# Shaping a nanobody against Mytilus profilin

The starting design was a 124-residue nanobody (VHH) with no reliably predicted position on its target, profilin from Mytilus, a member of an actin-binding protein family.

Target sequence: MATVGETPVSYDNSMDVSRIGNTSLQEECLLKLWNEYITESLIESTPCEIGIYEWKNNRTIVTTKKFKISAEELDHIKDGMECPNIVYRKGVTVDGYHYNVQVADGKYGIYARTLDKGCTVCKTFSMLIIATNGNGVKSSKCNEEIMKLGDYLQRLGL

Starting nanobody: QVQLQESGGGLVQAGGSLRLSCATSTHLSDPYIVAWFRQAPGKEREFVAVLLWGSGSADYANSVKNRFTISRDNAKNTVYLQMNSLKPEDTAVYYCAATPLFKAGLSSEYWDNWGQGTQVTVSS

All structures described here, and every gain, loss or tie in binding, were computed rather than measured. Residues are numbered sequentially along each chain, not by an antibody scheme. Changes always refer to the binder, whose three binding loops are CDR1, CDR2 and CDR3.

## 1. L106I

The predicted outcome of L106I was essentially no change in binding. This CDR3 swap moved a side-chain branch while preserving size and hydrophobicity. The binder still had no dependable pose, and the starting design was kept.

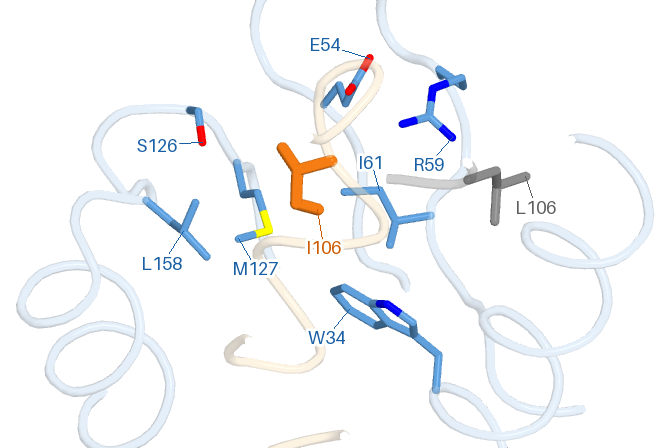
L106I near target W34, I61 and M127, with the old binder laid onto the new pose; old side chains are gray, new ones orange and target residues blue. Only one of the repeated predictions is pictured each time, with dashes for its possible hydrogen bonds; a bond that most other predictions lack is treated as absent in the text.

## 2. D59T and F102N

The D59T and F102N variant was predicted to bind more weakly than the starting design. It removed a charge from CDR2 and replaced an aromatic ring in CDR3 with a small amide. Without a settled pose, neither change could be tied to a contact.

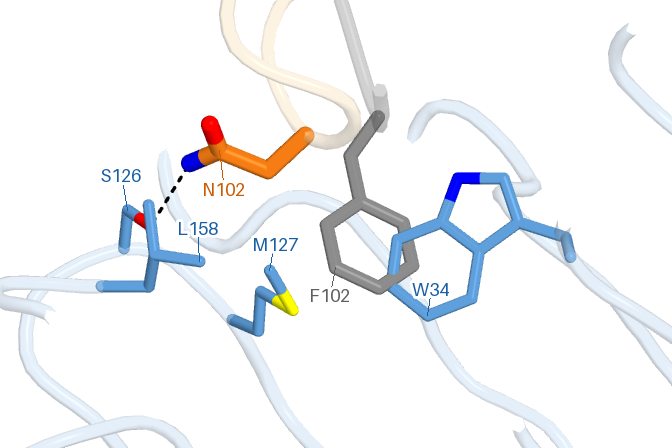
F102N near target W34, M127 and L158, with the old binder laid onto the new pose.

## 3. V50W

For V50W, the computed binding outlook was negative. Tryptophan added considerable bulk to CDR2, but the placement remained too uncertain to explain the loss.

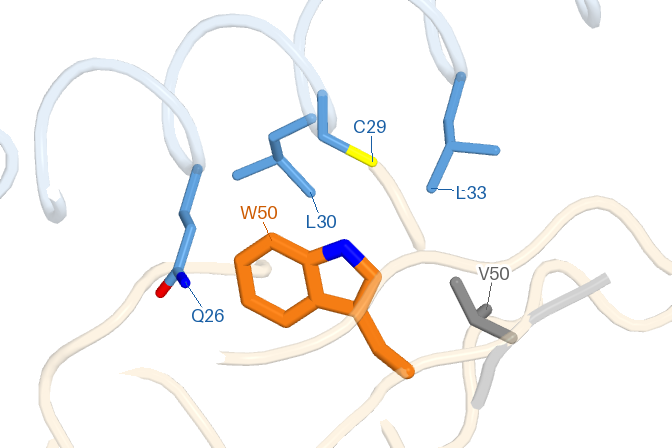
V50W near target Q26, C29, L30 and L33.

## 4. L101I and L106Y

In silico, L101I with L106Y lowered affinity. One CDR3 leucine became its isomer and the other a larger aromatic residue. Again, there were no trustworthy contacts to interpret.

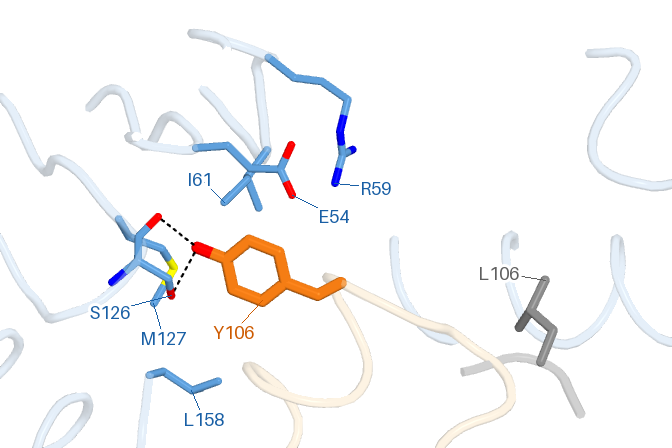
L106Y near target E54, R59 and I61, with the old binder laid onto the new pose.

## 5. L101T and A104W

With L101T and A104W, modelled binding got worse. Trading a CDR3 leucine for polar threonine and adding a large ring nearby left the pose unresolved. The starting design remained the best design so far.

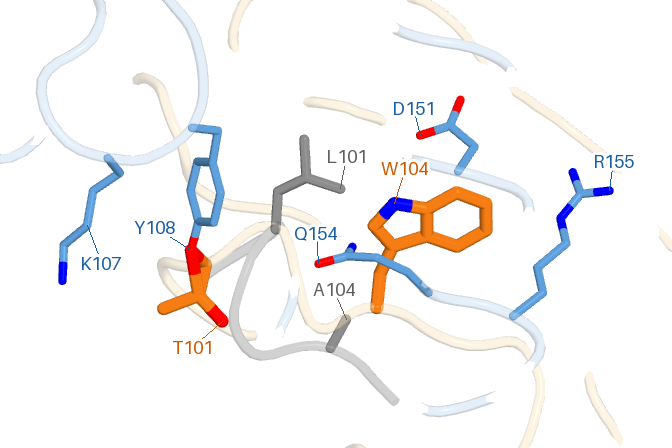
L101T and A104W near target Y108, Q154 and R155, with the old binder laid onto the new pose.

## 6. P31S and S107H

The P31S and S107H form was predicted to grip the target more tightly, and it became the best design so far. A defined pose emerged. In CDR1, S31 packed against the target's helical residues Y37 and Y152 and hydrogen-bonded to Y152, using chemistry that proline lacks. H107 in CDR3 made no lasting contact. This pointed toward S31 as the useful change, although neither was tested alone.

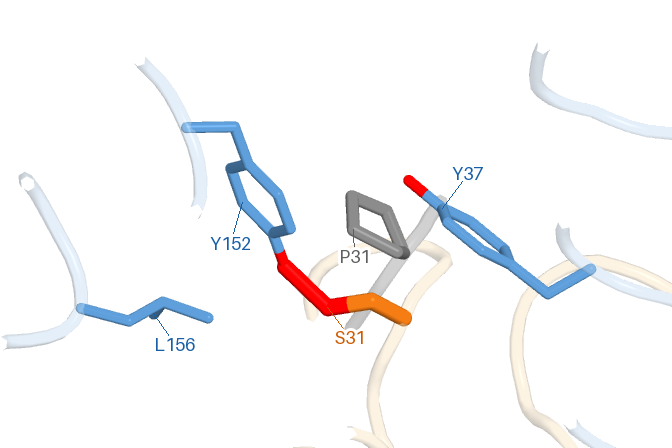
P31S near target Y37, Y152 and L156.

## 7. P100D and G105L

The predicted outcome of P100D with G105L, both in CDR3, was a large improvement. P100 had rested against target L156; D100 kept that contact and also packed against and hydrogen-bonded to target Y152. G105 had made a backbone hydrogen bond to target R59, whereas L105 lay against hydrophobic L30 and W34 of the target.

As the pose shifted, binder L106 took over the bond to R59 and binder F102 reached target I52. Added polar pairing and nonpolar burial may both have helped, and both changes were carried forward.

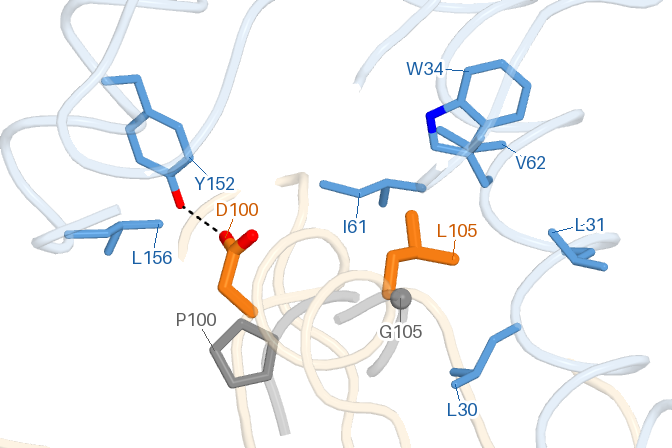
P100D and G105L near target L30, W34, Y152 and L156.

## 8. F102P and L106D

The F102P and L106D variant was predicted to bind far more weakly than the best design so far. F102 had occupied a hydrophobic pocket formed by target W34, Y37, I52, L149 and L153. Proline kept W34 and L153 and met Y152 and L156, but missed the rest.

L106 had packed against target strand residues E54 and I61, whereas D106 met M127 and lost the bond to R59. Hydrogen bonds from binder S29 and A58 also disappeared. An underfilled pocket and a charge near hydrophobic surface were both plausible causes.

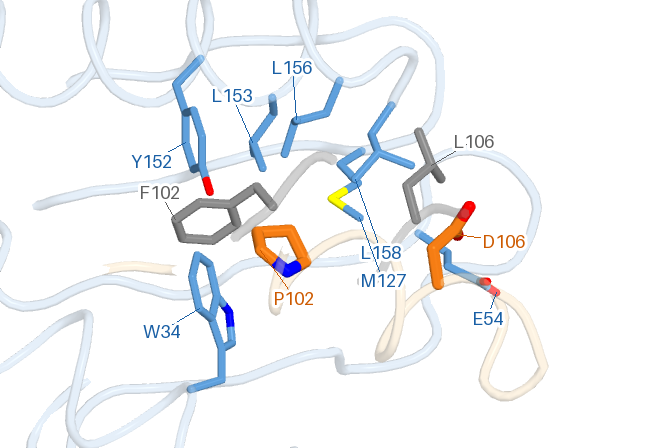
F102P and L106D near target W34, E54, M127 and L153.

## 9. S57R and E109D

For S57R with E109D, the computed outlook was unfavorable. In CDR2, S57 had hydrogen-bonded to target E36. Arginine instead packed against E36 and E40 and formed a salt bridge with E40, while binder A58 lost its backbone bond to target K32. In CDR3, D109 only grazed target Q26, where E109 had made no steady contact. The salt bridge apparently did not repay what the pair cost.

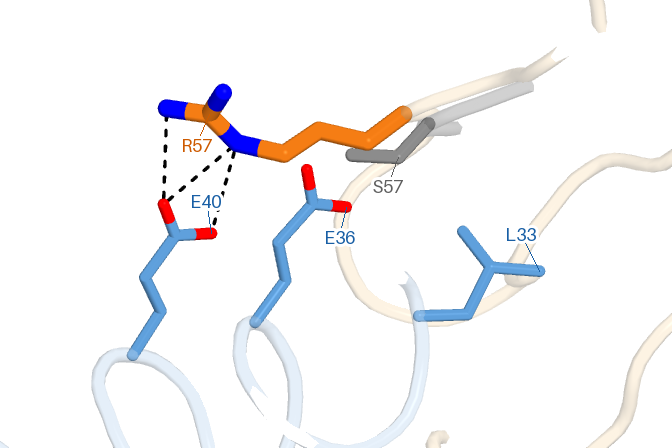
S57R near target L33, E36 and E40.

## 10. F102L

In silico, F102L sharply lowered affinity. Leucine retained target W34 and L153 but lost Y37, I52 and L149. The pose shifted, giving binder L105 and L106 new hydrophobic contacts but breaking the hydrogen bonds of binder S29 and A58. This single change suggested that hydrophobicity alone was insufficient: the pocket seemed to need the larger, flat ring.

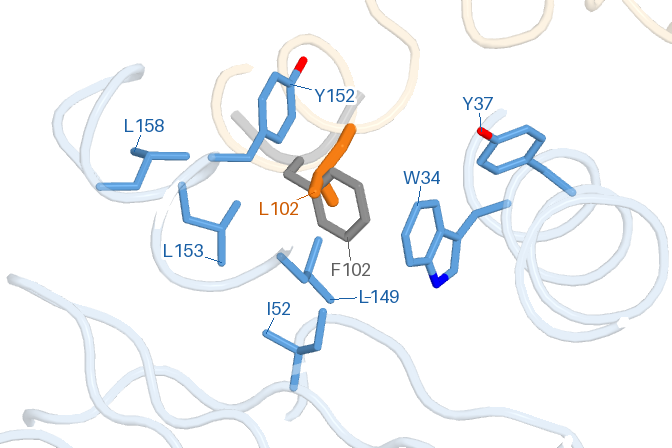
F102L near target W34, Y37, I52, L149 and L153.

## 11. D30S and L52G

With D30S and L52G, modelled binding got better, and both changes were retained. In CDR1, S30 brushed target Y37, as aspartate had, and also S41. In CDR2, L52 had packed against target L33 and Y37, while glycine scarcely reached L33.

Removing that bulk may have let the binder reseat. Its I33 now met target L33, its S55 met E36, and its framework F37 met T23. Contacts were also lost, including the salt bridge from binder D59 to target K32.

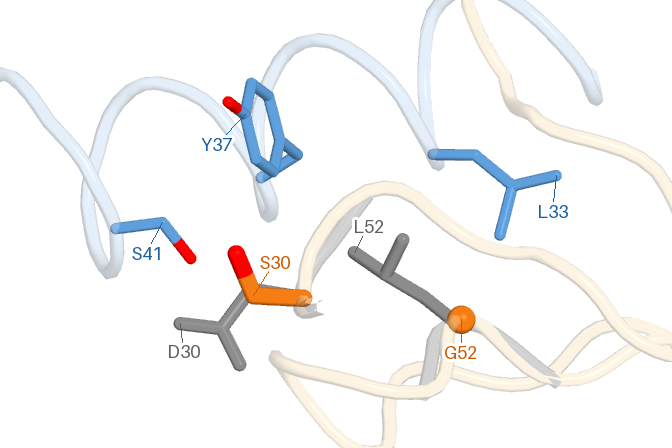
D30S and L52G near target L33, Y37 and S41, with the old binder laid onto the new pose.

## 12. S55H

The S55H form was predicted to hold the target less tightly. The larger CDR2 side chain lay against target E40 instead of E36, and the pose moved. Binder S57 gained hydrogen bonds to target K32 and E36, but in CDR3, S108 lost its backbone bond to target S24 and W111 lost its packing on T23. The local gain seemed to be outweighed by these distant losses.

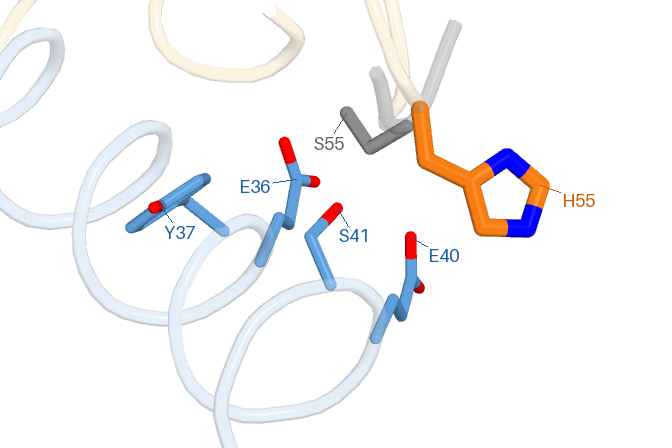
S55H near target E36, Y37, E40 and S41.

## 13. I33L

The predicted outcome of I33L was an improvement, making this variant the best design so far. Both CDR1 side chains packed against the target's own L33. Leucine's different branching may have fitted that helix better, but the contacts did not reveal why.

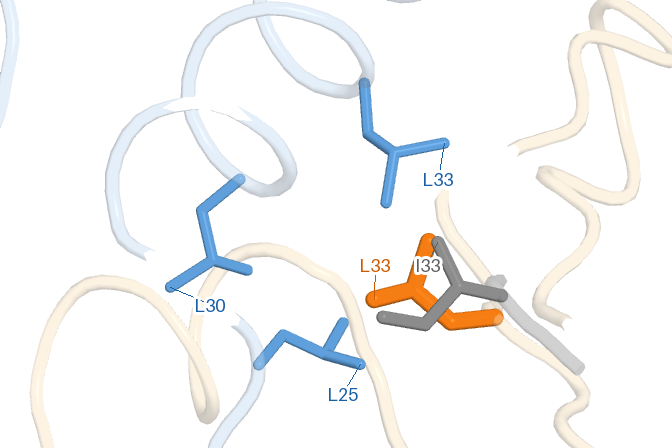
I33L near target L25, L30 and L33.

## 14. F102E

The F102E variant was predicted to bind far more weakly than the best design so far, and it had no reliable pose. Glutamate replaced the ring that had filled the target's hydrophobic pocket. Burying a charge there would be costly, and the loss of packing probably added to the penalty.

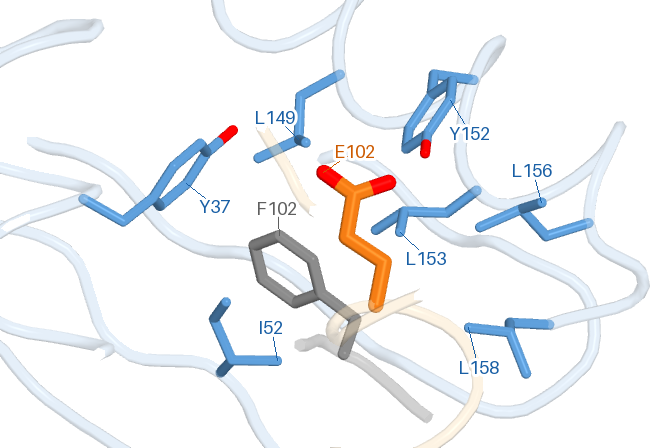
F102E near target Y37, I52, L149 and L153, with the variant laid onto the earlier design's pose.

## 15. A104N and L106A

For A104N with L106A, the computed outlook was strongly negative. Both alanine and asparagine at position 104 only skimmed target L30. A106 gave up leucine's contacts with target E54, I61 and R59, making only faint contact with M127 and L158. The pose shifted, and binder S29, F37 and Q39 lost contacts. Shortening L106 seemed the likelier cause, though it was not isolated.

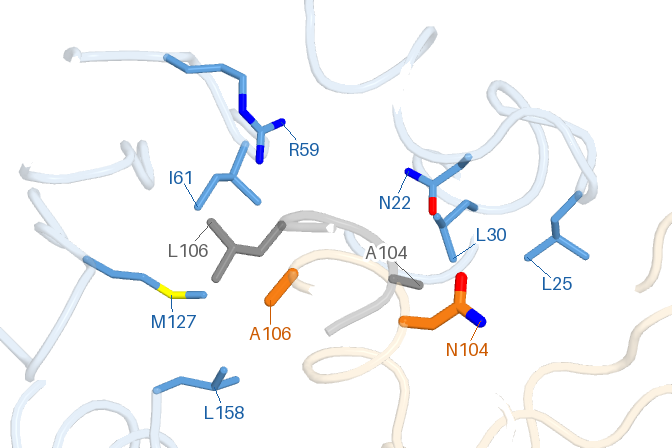
A104N and L106A near target L30, R59, I61 and M127.

## 16. S31W and E109W

In silico, S31W with E109W greatly lowered affinity. W31 packed against target Y37, L149 and Y152 but lost serine's hydrogen bond to Y152. W109 reached target Q26 and L30, where glutamate had held no steady contact.

The binder shifted and gained backbone hydrogen bonds to target Y37, while its framework F37, Q39 and F47 lost their contacts with target T23, R19 and L25. The added bulk may have levered the framework away from this target loop.

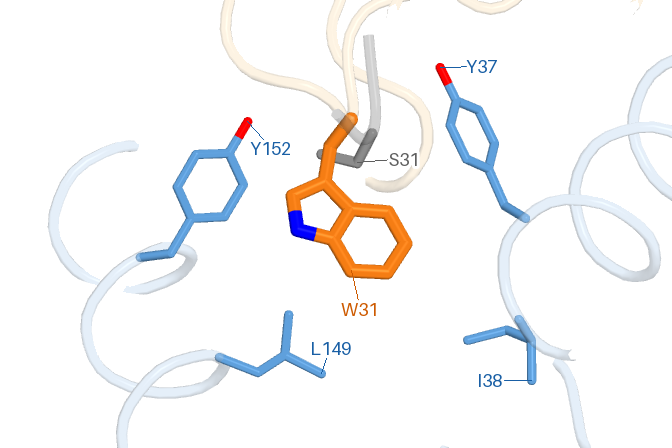
S31W near target Y37, I38, L149 and Y152.

## 17. S57K and L105G

With S57K and L105G, modelled binding got much worse, and no dependable pose remained. S57 had packed against target E36, and L105 had lightly touched target L30, W34, R59, I61 and V62. Glycine may have loosened CDR3, or lysine may have fitted poorly despite the nearby acids; the pair did not separate these possibilities.

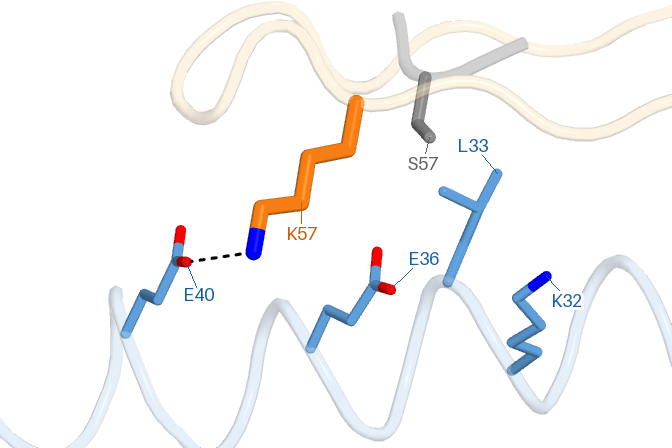
S57K near target K32, L33, E36 and E40.

## What the target favors

The best design overall was variant 13, carrying D30S, P31S, I33L, L52G, P100D, G105L and S107H. It had a confidently modelled interface and was predicted to bind far better than the start.

Final nanobody: QVQLQESGGGLVQAGGSLRLSCATSTHLSSSYLVAWFRQAPGKEREFVAVLGWGSGSADYANSVKNRFTISRDNAKNTVYLQMNSLKPEDTAVYYCAATDLFKALLHSEYWDNWGQGTQVTVSS

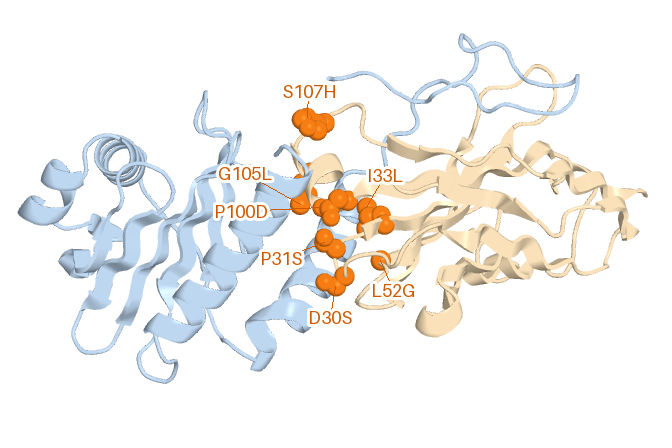
The final complex, with the target pale blue, the binder pale orange and side chains that differ from the start as orange spheres.

Above all, the predictions favored phenylalanine at binder position 102, filling the target pocket of W34, Y37, I52, L149 and L153. Leucines suited the surrounding surface: binder L33 and L101 against the helix bearing target L33, L106 against target I61, and probably L105 near target W34. Small polar side chains at binder S29, S31 and D100 supplied hydrogen bonds to target Y152.

The predictions also favored a compact CDR2, with glycine at 52 and serines at 55 and 57. The target loop from R19 to L25 was held by framework residues including F37, Q39, R45 and F47, together with S108, Y110 and W111 in CDR3.

The changes to avoid, by these predictions, were smaller or charged residues at 102 and histidine at 55. Evidence from paired changes also argued against shortening 105 or 106, and against tryptophan at 31 or a long basic side chain at 57. New local contacts often came with weaker predicted binding when established ones were lost elsewhere.